The site on this target, a PIN domain-containing protein from Streptomycetaceae, poses a problem of mixed chemistry. A helical face exposes leucine, isoleucine and tyrosine side chains, bordered by polar and charged groups. A binder has to cover the greasy part without leaving the polar rim short of partners.

Target sequence: MIGGRILDTTALTAAARGSLYMQALLSIAHQRVIPLLVPTTALSDAYADLKTDAAHALSTIVQFPLLTVAPLDEADARGAGILRANVEGEASTTAGHVAYLAAARQWPVITGDPERLRALYPDIETEALP

Starting minibinder, 81 residues: NKRKKIIEEIVEEYKKTGDFEYMYKEFVKKFGKDLTAEDILELARELNVDDWPYEKQKEMKEYIIKLIKYVNKNKKKKKKK

This is the structural model for those sequences.
Amino acid sequence: MIGGRILDTTALTAAARGSLYMQALLSIAHQRVIPLLVPTTALSDAYADLKTDAAHALSTIVQFPLLTVAPLDEADARGAGILRANVEGEASTTAGHVAYLAAARQWPVITGDPERLRALYPDIETEALP
Amino acid sequence: NKRKKIIEEIVEEYKKTGDFEYMYKEFVKKFGKDLTAEDILELARELNVDDWPYEKQKEMKEYIIKLIKYVNKNKKKKKKK
């Protein structure tokens, strides 16, 4: 396993809610020194979906030493926007940000909705949540 | 896949007995030094613990951590062979 993993909104909420799969993944990443990337847009969406106790858990997870929060800077905003423009119907800013980072880093995305991301970036590698 | 089937059998036996220590020992016995992080992730995928009492969920997390530590120990030992 080379490179890191990107966590989308669904992965963040699952982790905050105590998913066994996500707890195992976080422990493995810590012990094997696998970097984790969280798009700031996905982080915002996750906080919007969580109740107070789970939001506190998410804040603890974000302090994980190997985890980096990626801002939606101007270059990423452009890349995310271009991917969104090529999709029929509505595509969220978050989905575009996640898909763009996956394309740029060539890292798999941990997600509960791989088909949504694949619509934006057909070659995306994903690891599906249970 | 042979590895996935072994994991499914261990989980099925755990569901009959509720014995966490047995499940841990079976993982170590069946896979030995060849146990991988991917095997542990597959175990975590096969176990649906969402509706378990909190204390049982916590105990399962502790056993998952033990398996991860076991795998990391074996990676270091394989380098010496």

Every structure and outcome here is a model's prediction, plausible but never measured.

The binder presents its third and fourth helices and the loop between them to the target's stretch from L20 to R32. Each step applies binder swaps to the working design, the best so far, and is compared with it.

## Step 1: positions 44, 61 and 68

With A44T/K61E/I68V, predicted binding is greatly reduced. Originally A44 touches the target's L20 and Y21, K61 its L20 and Q23, and I68 its I28. The variant has no reliable placement, so its contacts are unknown. Branching, charge reversal or a shorter side chain could each be responsible.

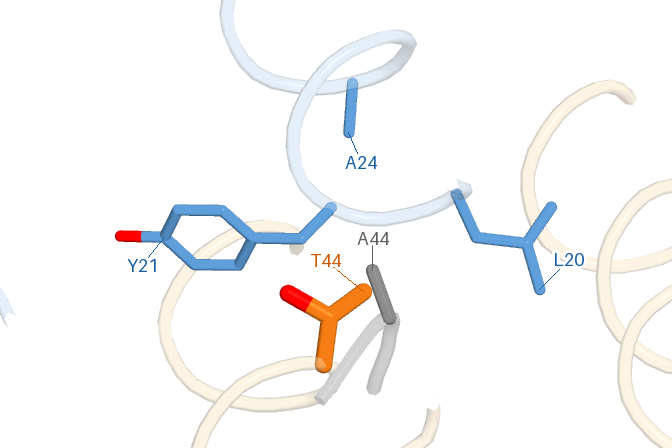
A44T beside target L20, Y21 and A24, with the old side chain gray, the new one orange and target residues blue. In every panel, a dashed line is a polar contact in that particular model; the text follows the consensus of the predictions, so the two can differ.

## Step 2: positions 38 and 81

E38D/K81Q ranks far worse. E38 only grazes the target's M1 and R32, and K81 has no lasting partner. The model cannot place the variant confidently, which such marginal contacts do not explain.

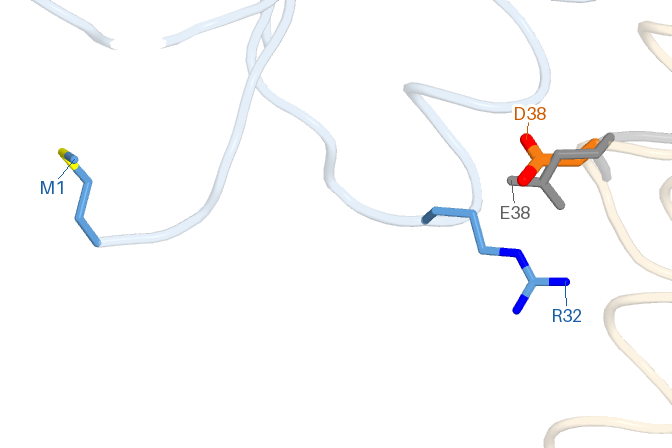
E38D with target M1 and R32.

## Step 3: positions 45 and 61

Computed binding goes down sharply with R45N/K61F, and the docking becomes uncertain. R45 lies against the target's Y21 and P130 and hydrogen-bonds to the backbone of its A128. Asparagine probably lacks that reach, while phenylalanine puts a rigid ring where flexible K61 meets L20 and Q23.

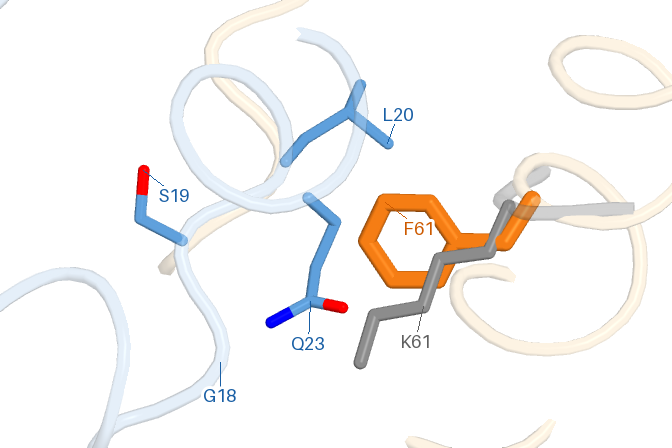
K61F, overlaid on the earlier pose, with target G18, S19, L20 and Q23.

## Step 4: positions 41, 45 and 64

L41D/R45Y/I64H is a much poorer predicted binder, with no dependable pose. L41 nestles among the target's Y21, A24, L25 and I28, and I64 covers its L20 and A24. Burying aspartate in such nonpolar surroundings is usually costly, though losing arginine or isoleucine may also matter.

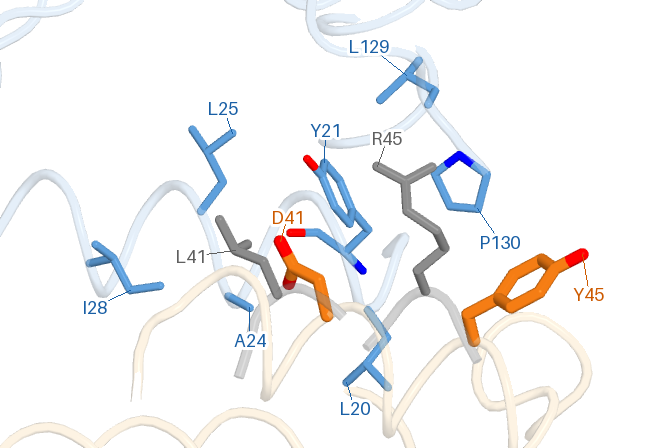
L41D and R45Y, overlaid on the earlier pose, with target L20, Y21, A24, L25, I28 and P130.

## Step 5: positions 41, 44 and 64

Predicted affinity falls steeply with L41M/A44P/I64R, and no trustworthy complex emerges. Methionine keeps position 41 greasy, but proline tends to disrupt a helix, and arginine brings charge to where I64 meets target L20 and A24.

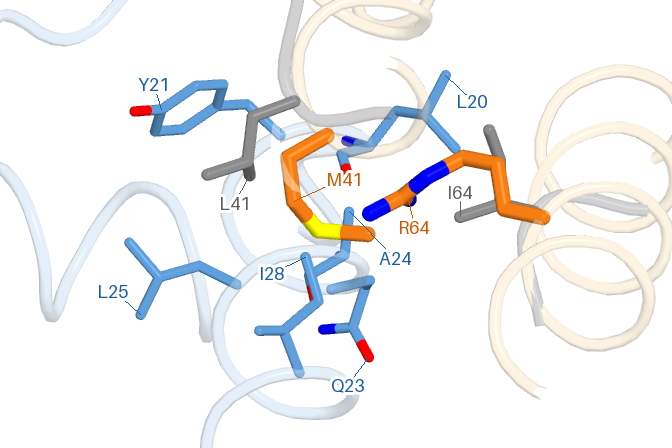
L41M and I64R, overlaid on the earlier pose, with target L20, Y21, A24, L25 and I28.

## Step 6: positions 41, 44 and 49

L41Q/A44Q/V49I ranks much worse and cannot be placed reliably. Polar amides replace side chains that cover the target's hydrophobic face, plausibly a poor trade. The loop residue V49, which touches target L20, also grows.

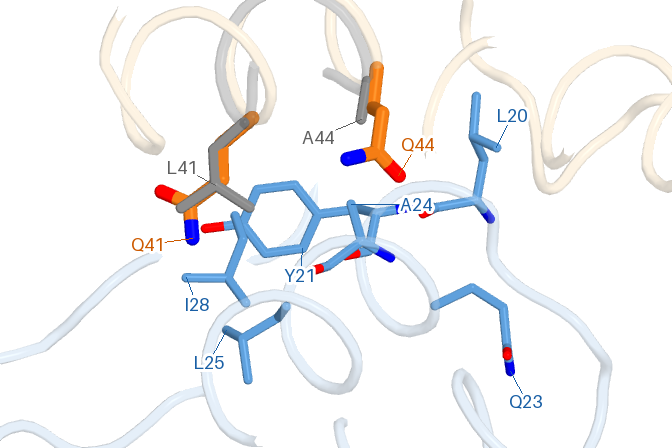
L41Q and A44Q, overlaid on the earlier pose, with target L20, Y21, A24, L25 and I28.

## Step 7: positions 45 and 64

With R45H/I64L, predicted binding is reduced. The resulting pose is too uncertain to read. Histidine may not reach the backbone of target A128 as arginine does, and leucine changes the shape offered to L20 and A24.

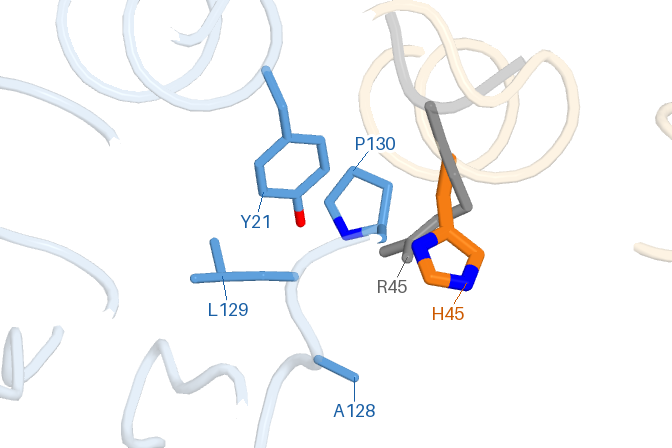
R45H with target Y21, A128, L129 and P130.

## Step 8: positions 45 and 75

R45V/K75E is a poorer predicted binder, again without a dependable pose. K75 sits near the target's R32, positive against positive, so glutamate should suit that spot. Valine, however, cannot make the side-chain hydrogen bond of R45, which may outweigh any benefit.

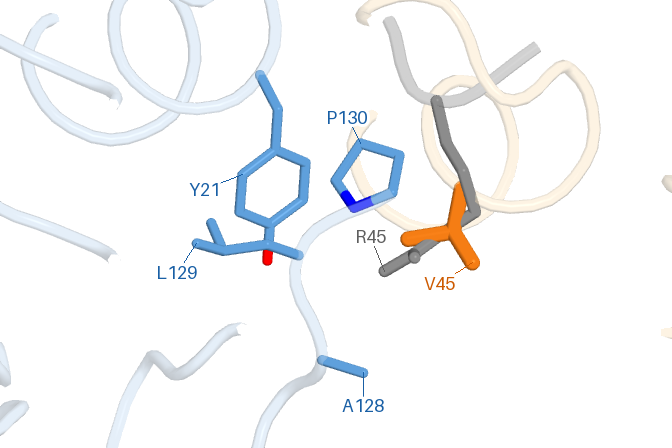
R45V with target Y21, A128, L129 and P130.

## Step 9: positions 60, 64 and 72

Computed binding goes down a long way with M60V/I64P/N72R, leaving the placement unresolved. M60 and I64 both touch target L20, and N72 hydrogen-bonds to target Q31. Proline within the fourth helix is a likely culprit, but it is not tested alone.

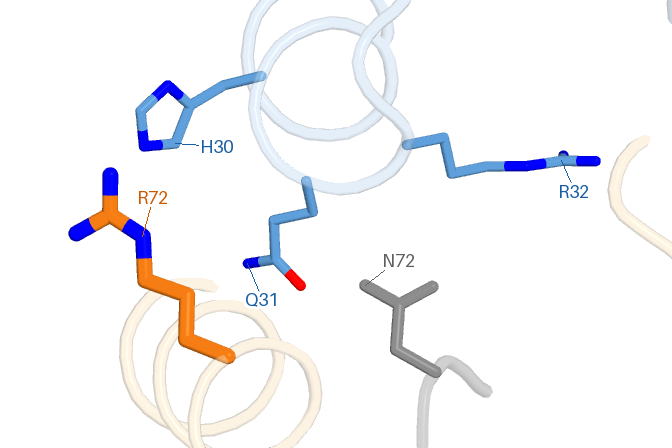
N72R, overlaid on the earlier pose, with target H30, Q31 and R32.

## Step 10: positions 44 and 75

With A44L/K75E, predicted binding is greatly improved. Where A44 touched target L20 and Y21, leucine rests against the Y21 ring. E75 replaces the repulsion from target R32 with a salt bridge.

The interface also shifts. Binder D50 now hydrogen-bonds to target S19 and the L20 backbone, while L47 leaves L20, K61 stops lying against Q23, and I64 leaves A24. Both swaps make chemical sense, but their shares cannot be separated. Both enter the working design.

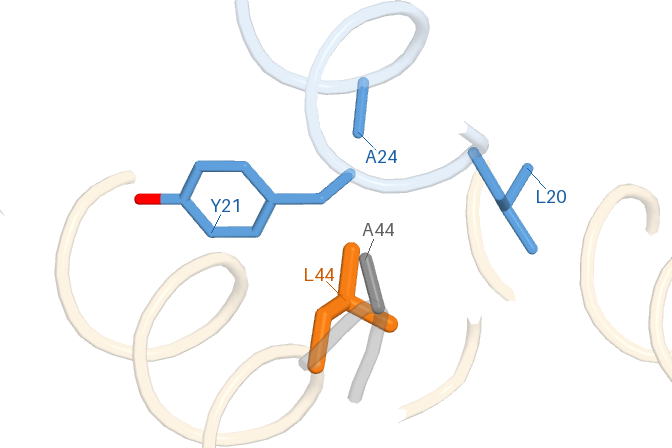
A44L with target L20, Y21 and A24.

## Step 11: positions 38, 48 and 81

Predicted affinity rises with E38D/N48K/K81Q. Shortening E38 gives up its contact with target M1 and its salt bridge to R5, while the acid remains near the target's E127. Position 48 only brushes target P130 before and after, position 81 stays unengaged, and R45 loses contact with P130.

These contacts do not explain the gain. Two of the swaps fared badly in step 2, so the new background or N48K may make the difference. All three are carried forward.

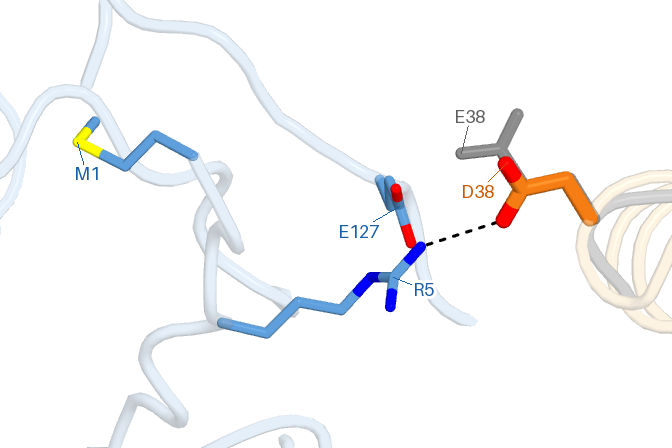
E38D with target M1, R5 and E127.

## Step 12: positions 37 and 76

A37S/K76E leaves predicted binding essentially unchanged. Serine keeps alanine's contact with target I28 but loses the one with R32, and position 76 has no steady partner either way. A small polar group seems tolerable at this edge, but neither swap is kept.

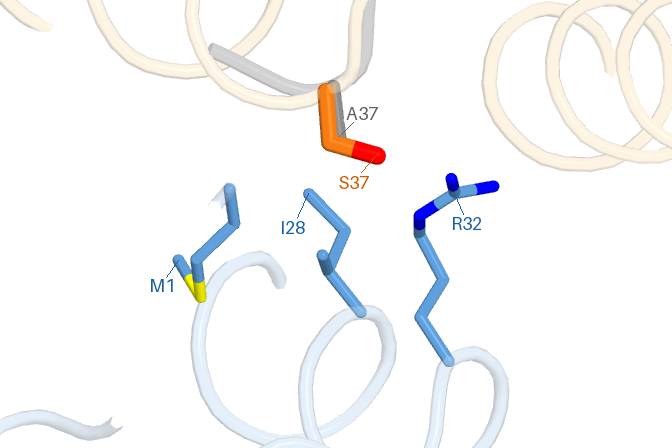
A37S with target M1, I28 and R32.

## Step 13: positions 49 and 61

V49I/K61A ranks far worse, with no credible pose. In the working design, both original residues touch target L20, and K61 hydrogen-bonds to Q23. Alanine cannot make that bond, and isoleucine may fit the loop less well.

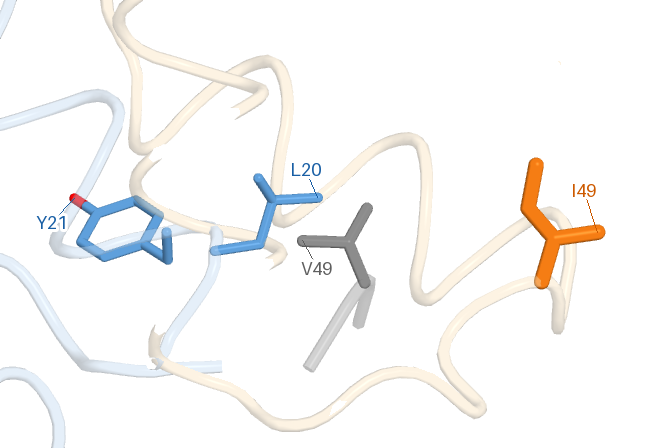
V49I, overlaid on the earlier pose, with target L20 and Y21.

## Step 14: positions 43 and 49

With L43V/V49I, predicted affinity falls sharply. Position 43 has no steady target contact before or after. I49 still touches target L20, but I64 no longer does, while E75 gains contact against R32. Every variant with V49I has fared badly, suggesting a tight fit around L20, although valine at 43 could also weaken its helix.

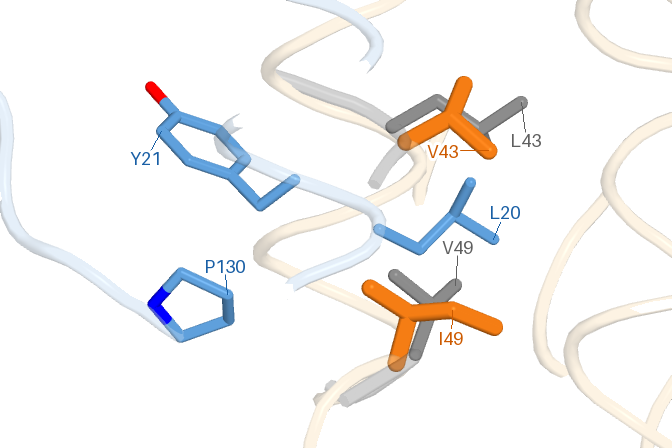
V49I and L43V with target L20, Y21 and P130.

## Step 15: positions 37, 45 and 49

A37G/R45E/V49Q is a far poorer predicted binder whose position cannot be settled. Glycine removes the methyl facing target I28 and R32, and glutamine brings polarity beside L20. Glutamate replaces R45, which in the working design lies along target Y21 and hydrogen-bonds to it.

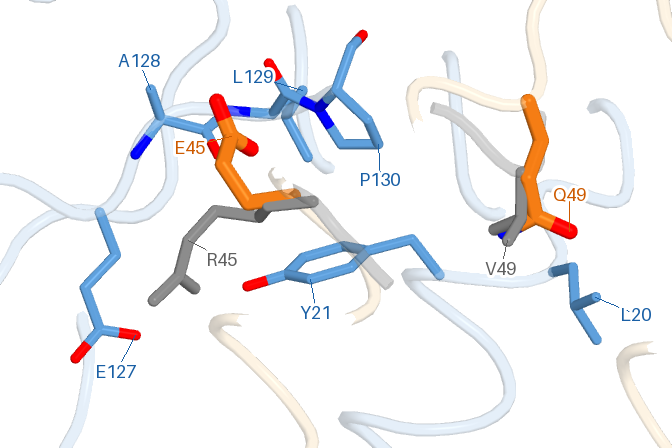
R45E and V49Q, overlaid on the earlier pose, with target L20, Y21, E127, A128 and P130.

## Step 16: positions 45 and 72

Computed binding goes down heavily with R45E/N72D. E45 merely skims target Y21, A128 and P130, without arginine's hydrogen bond to Y21. D72 touches target Q31 but lacks asparagine's hydrogen bond to it. Both swaps exchange a hydrogen-bond donor for an acid, which probably explains the loss.

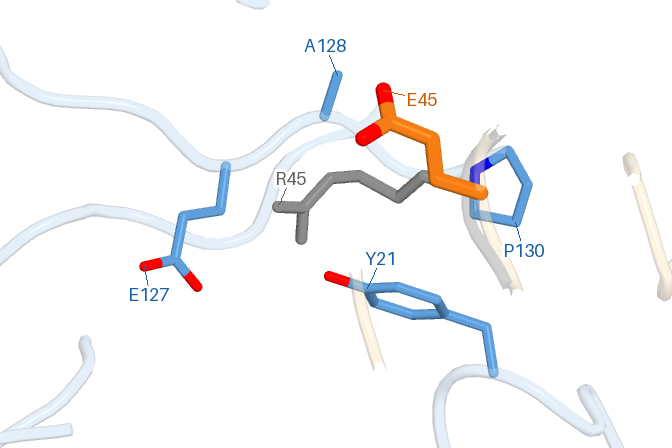
R45E with target Y21, E127, A128 and P130.

## Step 17: positions 41, 50 and 61

L41F/D50P/K61Q ranks much worse and yields no reliable complex. Phenylalanine may be too bulky for the space leucine fills among target Y21, A24, L25 and I28. Proline cannot reproduce the hydrogen bonds from D50 to target S19 and the backbone of L20 and Y21. Glutamine may not match K61 at L20 and Q23.

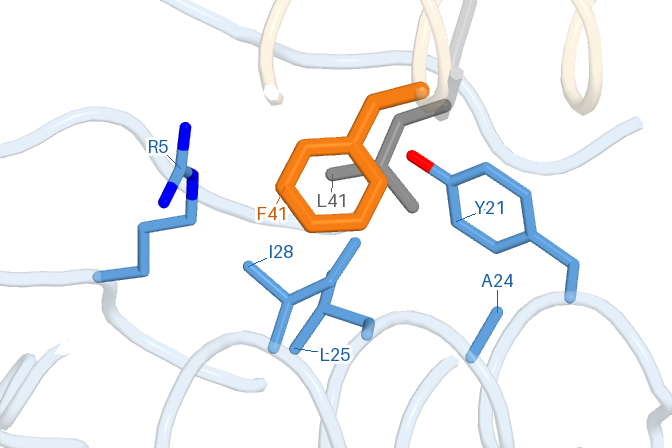
L41F, overlaid on the earlier pose, with target R5, Y21, A24, L25 and I28.

## What the target wants

The best design is that of step 11, carrying E38D/A44L/N48K/K75E/K81Q. It is a far better predicted binder than the start, and its modelled interface is confident.

Final sequence: NKRKKIIEEIVEEYKKTGDFEYMYKEFVKKFGKDLTADDILELLRELKVDDWPYEKQKEMKEYIIKLIKYVNKNEKKKKKQ

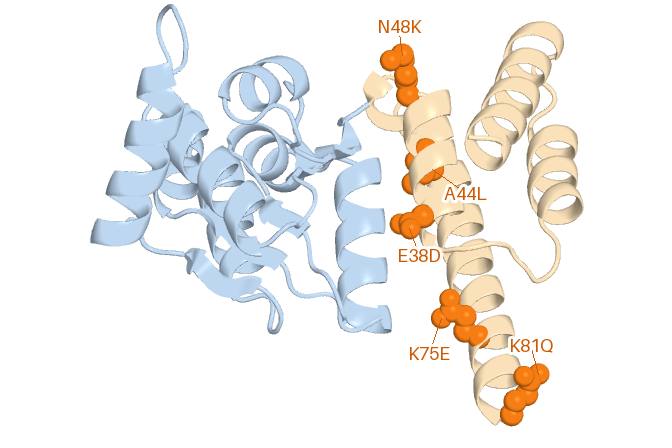
The final complex, with the target pale blue, the binder pale orange and side chains that differ from the start as orange spheres.

The predictions favor a fitted hydrophobic center. Binder L41 fills the space among target Y21, A24, L25 and I28, and L44 covers Y21. Binder V49, M60 and I64, with Q57 and K61, surround target L20, while A37 and I68 meet I28.

At the rim, they favor matched polar partners: binder R45 for target Y21, D50 for S19 and the adjoining backbone, K61 for Q23, N72 for Q31, and an acid at 75 for R32.

They disfavor replacing L41, R45, V49, K61 or I64, putting charged or polar groups in the center, and introducing proline into the contact helices. Because swaps always came in groups, these are preferences inferred from patterns rather than proven effects of single residues.